User: The target is plasmid maintenance system killer protein: MIINFADKVTEDIFNGLDSKAARSVPQTIWRTAVRKLDMINAAAEIRDLRVPPANRLEKLKGNLSDFYSIRINDQYRIIFRWNNHNAEDVLITDYH

The starting antibody Fv is: VH: QITLKESGPTLVKPTQTLTLTCTVSGFSLTESDVHWIRQPPGKALEWLGVIDSDDFKYYNAAFMSRLTITKDNSKNQVVLTMNNMDPVDTATYYCARMDDGPIESGYWGQGTLVTVSS VL: DIQMTQSPSSLSASVGDRVTITCKASQDIEGELAWYQQKPGKAPKLLIYDATSRFTGVPDRFSGSGYGTDFTFTISSLQPEDIATYFCQQSYGAVLTFGQGTKLEIK

Modelled complex:
Amino acid sequence: MIINFADKVTEDIFNGLDSKAARSVPQTIWRTAVRKLDMINAAAEIRDLRVPPANRLEKLKGNLSDFYSIRINDQYRIIFRWNNHNAEDVLITDYH
Amino acid sequence: QITLKESGPTLVKPTQTLTLTCTVSGFSLTESDVHWIRQPPGKALEWLGVIDSDDFKYYNAAFMSRLTITKDNSKNQVVLTMNNMDPVDTATYYCARMDDGPIESGYWGQGTLVTVSS
Amino acid sequence: DIQMTQSPSSLSASVGDRVTITCKASQDIEGELAWYQQKPGKAPKLLIYDATSRFTGVPDRFSGSGYGTDFTFTISSLQPEDIATYFCQQSYGAVLTFGQGTKLEIK
Repeated sequence: MIINFADKVTEDIFNGLDSKAARSVPQTIWRTAVRKLDMINAAAEIRDLRVPPANRLEKLKGNLSDFYSIRINDQYRIIFRWNNHNAEDVLITDYH
Repeated sequence: QITLKESGPTLVKPTQTLTLTCTVSGFSLTESDVHWIRQPPGKALEWLGVIDSDDFKYYNAAFMSRLTITKDNSKNQVVLTMNNMDPVDTATYYCARMDDGPIESGYWGQGTLVTVSS
Repeated sequence: DIQMTQSPSSLSASVGDRVTITCKASQDIEGELAWYQQKPGKAPKLLIYDATSRFTGVPDRFSGSGYGTDFTFTISSLQPEDIATYFCQQSYGAVLTFGQGTKLEIK
């Protein structure tokens, strides 16, 4: 279950709010982003997010080593911490 | 250069176990998923399953009772095992890296034809 | 499983022609669709991913469009080396599935 979001942008997109903050992310990806966020919110275990394979679930390295990532497309991903069945600091970000 | 190559027997008798090895080069199995796909002669491709960078496995339900995928990261090898082969399992078998990343998707092995007959 | 239905199953065209192949998904798959080229005796090659994006090194004459259930693959000006079977593949579902293919021939 998602406990919190790292920014207002991600929170507004998850809640279906067409706000100025939400529009900083291209509206063309909003439907996919909401679907992937719903998967994170519904997951009981981190391994649930390995399906479908297109999620490309990975644990990040370096200064983001506490974070997991799932893919939206070739430009965007969702990163989050995972603790005891919950997702924390959930953030839509681009690949960099 | 990224390559994948399937190796193993080309002829298998009904009821026997098929074992195929996919040897990869130019990337690490700790960084990419490897899929197994087959193509019966003149028919559509059939996805069999995937093993991911963390050894998570997911199988097509149609095959999961007979199918095992394993890997050895240090040997750059992914292994398909399929039990109780039948003539309908005659196909060209491919391993592929089908990740949706910007440059990493779409690399397939050349395939190996496996014939199942008496 | 998500079924992918391709049309046509075979196609004959002249060099320089515009070629169009369609793929229909049995459910909404958003943009999670790829197009492949397969020449006889060879492995498939990825041409298009995410419905519209050309893979590295793929010529400009190859393009894809569509979203949801209806997808189109286009060769803007057919070349002799484009003789192959073309098929779509969805990655939306847990099980990846493929169209049955379209065999493209010259003339």

Model: All structures and binding effects discussed here are predicted, not measured.

User: Classify S to D at position L:91, numbering each chain sequentially, as affinity-enhancing, affinity-reducing, or neutral.

Model: Strongly affinity-reducing, by prediction. L:S91, in CDR-L3, grazes the target's P52 and A54 (target residues carry no prefix). Aspartate yields no reliable binding pose, perhaps because its charge suits these nonpolar neighbors poorly.

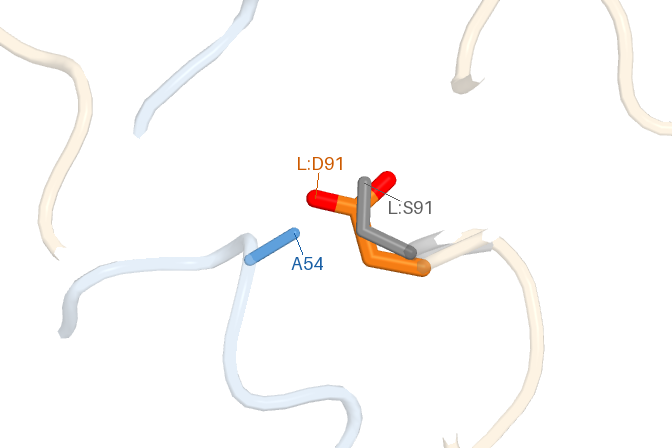
S to D at L:91 beside A54, with the old side chain gray, the new one orange and target residues blue. Dashes in these pictures mark polar contacts in a single prediction; the description keeps to bonds found in a majority of the models.

User: Is binding lost with E to D at position L:30?

Model: Yes, predicted binding declines. L:E30, in CDR-L1, lies against the helical R31, T32 and R35, hydrogen-bonding to T32 and forming a salt bridge with R35. Aspartate leaves the pose uncertain; one carbon shorter, it may not reach these partners.

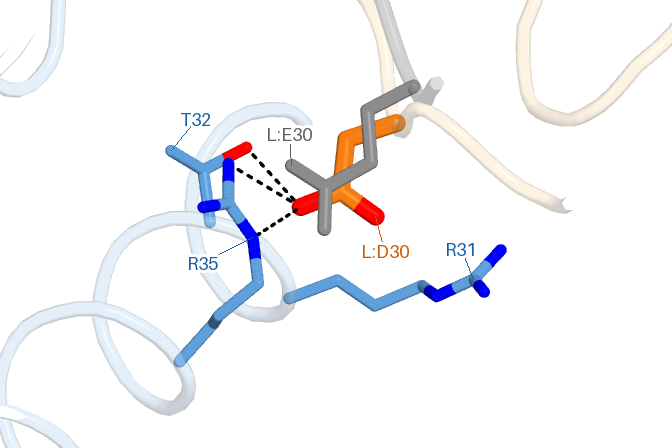
E to D at L:30, with R31, T32 and R35.

User: Does D to F at position H:33 improve binding, or is it a liability?

Model: It improves predicted binding, making this design the current lead. H:D33, in CDR-H1, has no stable contact, whereas phenylalanine rests against R56, plausibly through a cation–π interaction. Elsewhere, H:W47 and H:Y58 gain packing with P53 and L:E30 gains a salt bridge to R31, while H:D54 and H:D99 stop packing against R50 and R56, respectively.

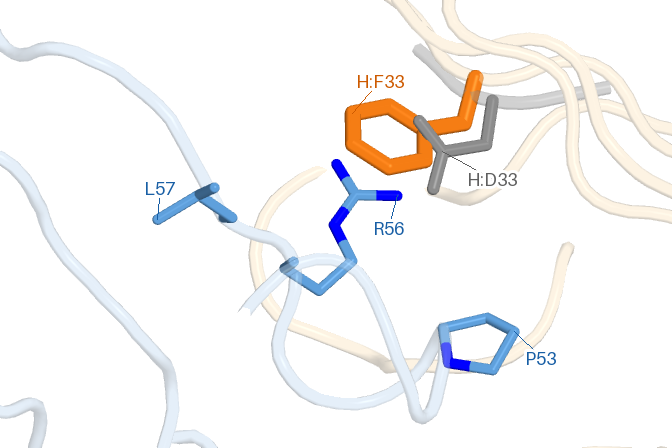
D to F at H:33, with P53, R56 and L57.

User: How would you classify D to Y at position L:50 plus Y to I at position L:92?

Model: Affinity-reducing in the model. In CDR-L2, tyrosine removes a negative charge near D74, keeps the hydrogen bond to its backbone and packs against N73 and D74, but sacrifices the R71 salt bridge. L:I92 still contacts R35, while H:Y58 loses P53. Neither substitution can be blamed alone.

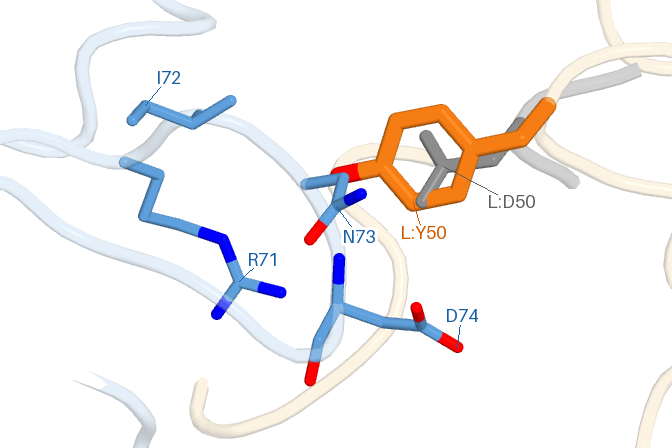
D to Y at L:50, with R71, N73 and D74.

User: Is binding lost with E to R at position L:32?

Model: Yes, predicted binding declines sharply. L:E32, in CDR-L1, forms a salt bridge with R35. Arginine gives no dependable pose, probably because the two positive charges repel.

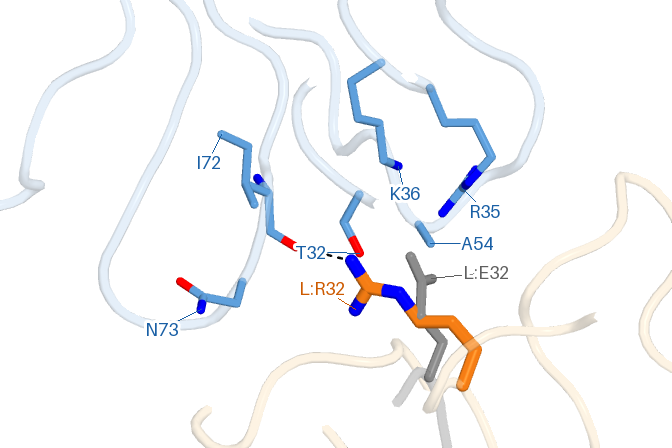
E to R at L:32, with T32, R35 and K36.

User: Does I to G at position H:103 help, or is it a liability?

Model: Neither; it's about neutral in the predictions, so the current lead stays. Glycine gives up this CDR-H3 residue's packing against A54 and R71. New contacts may compensate: H:P102 meets D74, and H:E104 forms a salt bridge with R56.

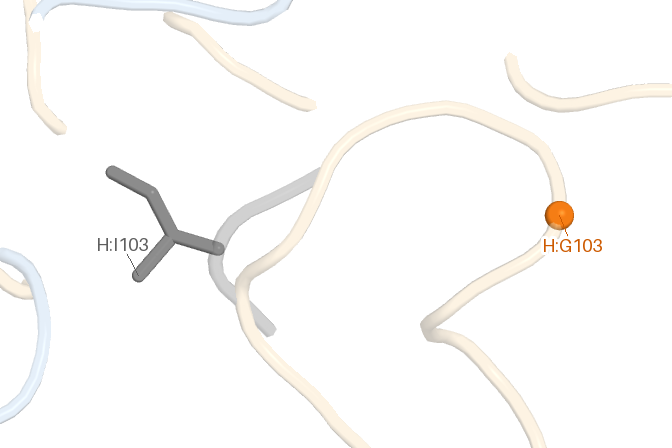
I to G at H:103, with the old binder overlaid on the new pose.

User: Classify G to N at position L:93.

Model: Strongly affinity-reducing, as modelled. L:G93, in CDR-L3, just brushes P52 and P53. With asparagine the antibody cannot be placed reliably, suggesting little room for a side chain or a loop shape that needs glycine.

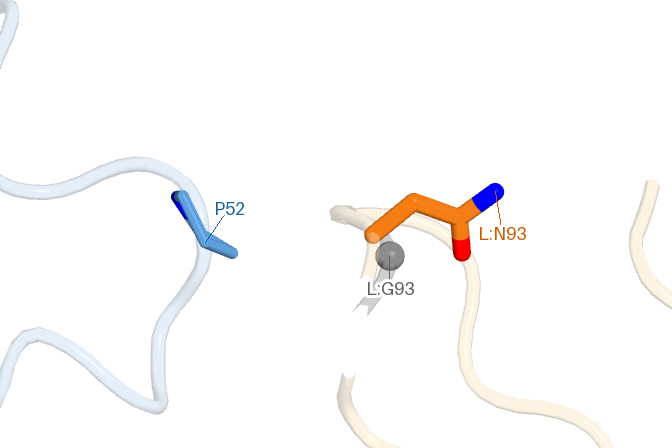
G to N at L:93, with P52.

User: Is binding lost with F to L at position H:56?

Model: Yes, computed binding falls steeply. H:F56, in CDR-H2, lies against R50, and leucine leaves no trustworthy pose. Arginine's flat, charged end may need an aromatic face here, beyond simple hydrophobicity.

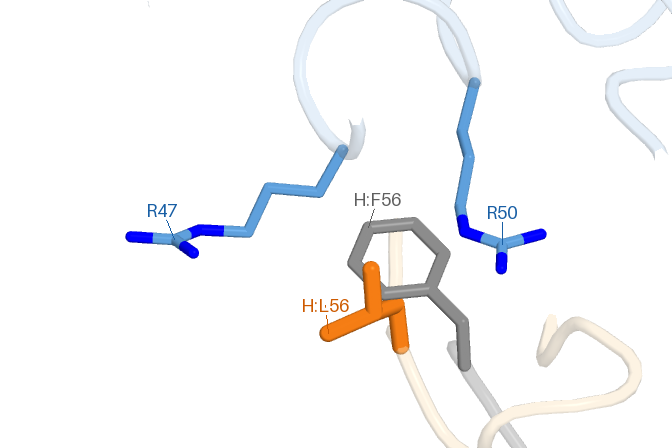
F to L at H:56, with R47 and R50.

User: Does G to K at position H:101 improve binding, or is it a liability?

Model: It's a major predicted liability. H:G101, in CDR-H3, only skims R71. Lysine puts a positive charge near R56, which likely repels it. Although H:P102 gains contact with D74, H:Y58 loses P53 and L:E30 loses its R31 salt bridge.

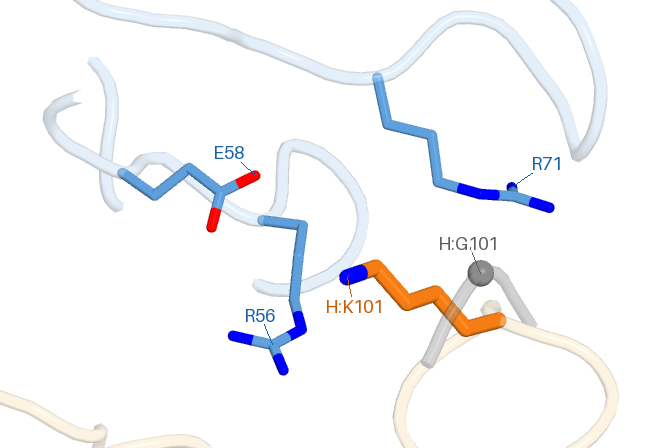
G to K at H:101, with R56, E58 and R71.

User: Classify the design combining E to D at position H:31 and E to K at position L:32.

Model: It is predicted to be strongly affinity-reducing. In the current lead, H:E31 in CDR-H1 forms a salt bridge with K61, as L:E32 does with R35. The variant has no reliable pose. Repulsion at L:32 would echo the arginine result, but shortening H:31 may also contribute.

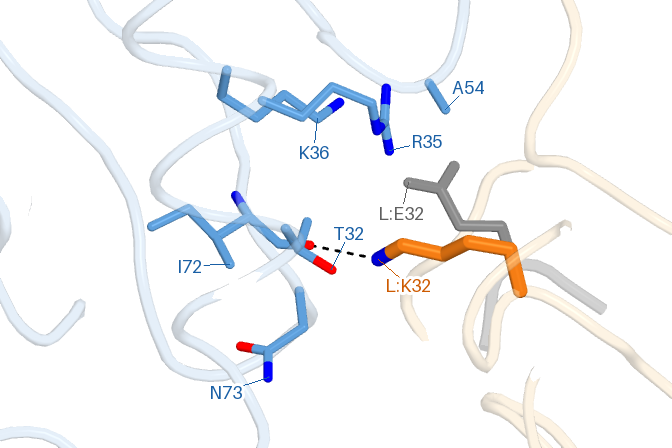
E to K at L:32, with T32, R35 and K36.

User: Is binding lost with E to Y at position L:30?

Model: Yes, modelled binding drops greatly. Glutamate here pairs with both R31 and R35 and hydrogen-bonds to T32. Tyrosine leaves the pose unresolved, presumably because a bulky, uncharged ring cannot sustain that network.

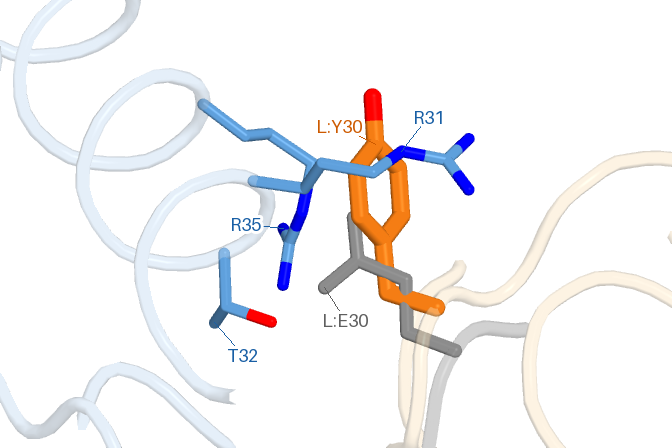
E to Y at L:30, with R31, T32 and R35.

User: Do F to W at position H:56 and P to L at position H:102 together help or hurt?

Model: Neither; predicted binding is about the same, and the current lead stays. Tryptophan preserves aromatic packing against R50. In CDR-H3, leucine reaches Y95 where proline has no persistent contact, yet the pair brings no clear gain.

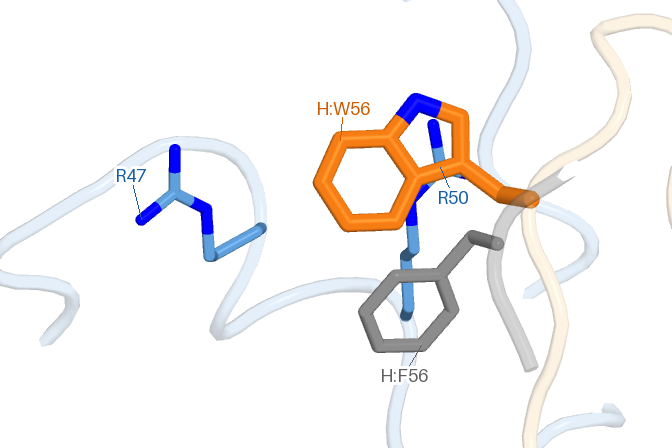
F to W at H:56, with R47 and R50.

User: Classify K to A at position H:57.

Model: Affinity-enhancing, by prediction, so it joins H:F33 in the current lead. Neither side chain at this CDR-H2 position steadily touches the target, so contacts don't explain the gain. Removing positive charge may help against an arginine-rich surface.

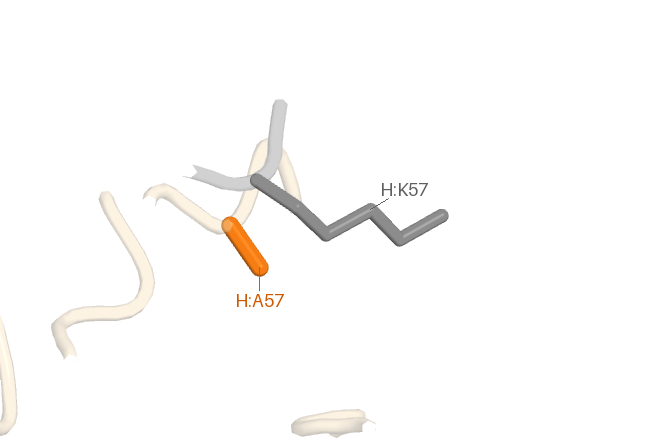
K to A at H:57, with no target residue close enough to show.

User: Is binding lost with F to E at position H:33?

Model: Yes, expected binding declines sharply. The ring's packing against R56 gives way to glancing contact with P53 and R56, and L:E30 loses packing with R35. H:D52 and H:D54 gain contacts with R50, and H:F56 with R47, apparently without compensating. Both acids tried here trail phenylalanine, suggesting that packing matters more than opposite charge.

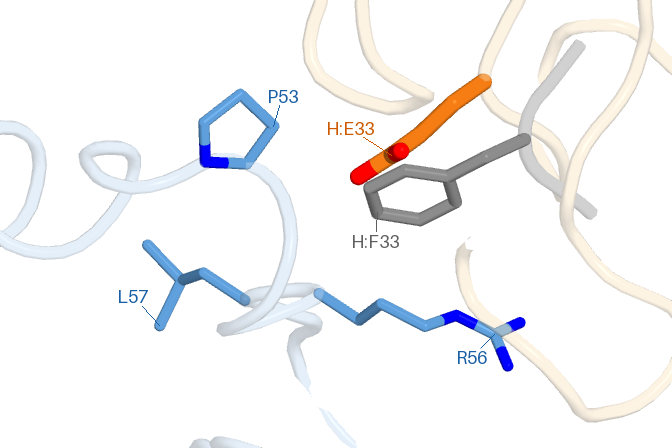
F to E at H:33, with P53, R56 and L57.

User: Do F to Y at position H:56 and E to M at position L:32 improve binding, or are they a liability?

Model: They improve predicted binding, and both enter the current lead. Tyrosine keeps a ring against R50, while methionine trades the R35 salt bridge for light contact with R35, K36 and A54. That bridge appears dispensable here, but the contacts don't explain the gain, and neither substitution can take sole credit.

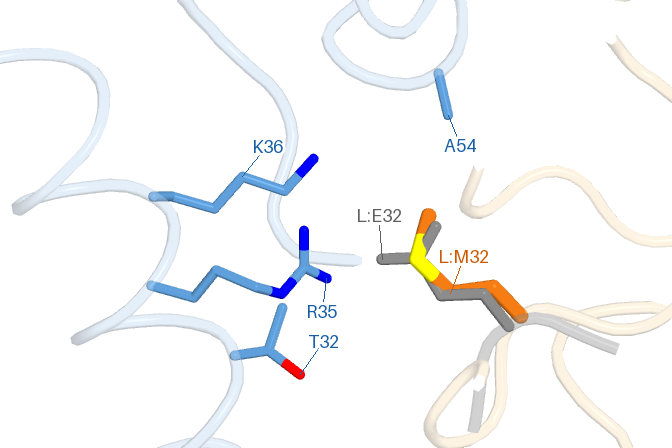
E to M at L:32, with R35, K36 and A54.

User: Which design is best overall, and what does this target want?

Model: The best carries H:F33, H:Y56, H:A57 and L:M32, and is predicted to bind far better than the start, with a confidently modelled interface: VH: QITLKESGPTLVKPTQTLTLTCTVSGFSLTESFVHWIRQPPGKALEWLGVIDSDDYAYYNAAFMSRLTITKDNSKNQVVLTMNNMDPVDTATYYCARMDDGPIESGYWGQGTLVTVSS VL: DIQMTQSPSSLSASVGDRVTITCKASQDIEGMLAWYQQKPGKAPKLLIYDATSRFTGVPDRFSGSGYGTDFTFTISSLQPEDIATYFCQQSYGAVLTFGQGTKLEIK

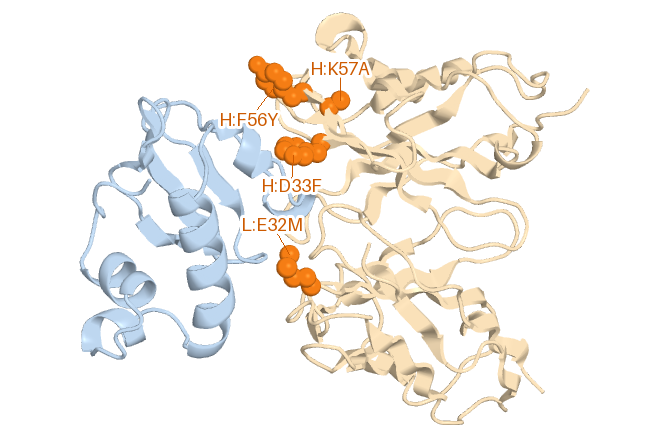
The whole final complex, with the target pale blue, the binder pale orange and changed side chains as orange spheres.

The predictions favor meeting this target's arginines in two ways. R56 and R50 suit aromatic rings at H:33 and H:56, with H:D52 adding a salt bridge to R50. The helix bearing R31 and R35 suits acids: L:D28 and glutamate at L:30, where both length and charge seem important. Around these, H:W47 and H:Y58 cover P53, L:Y92 lies against R35, and L:Y49 hydrogen-bonds to D74.

They also favor keeping L:91, L:93 and H:101 small and uncharged, and alanine over lysine at H:57. They argue against acids at H:33, leucine at H:56 and positive charge at L:32, where methionine is accommodated.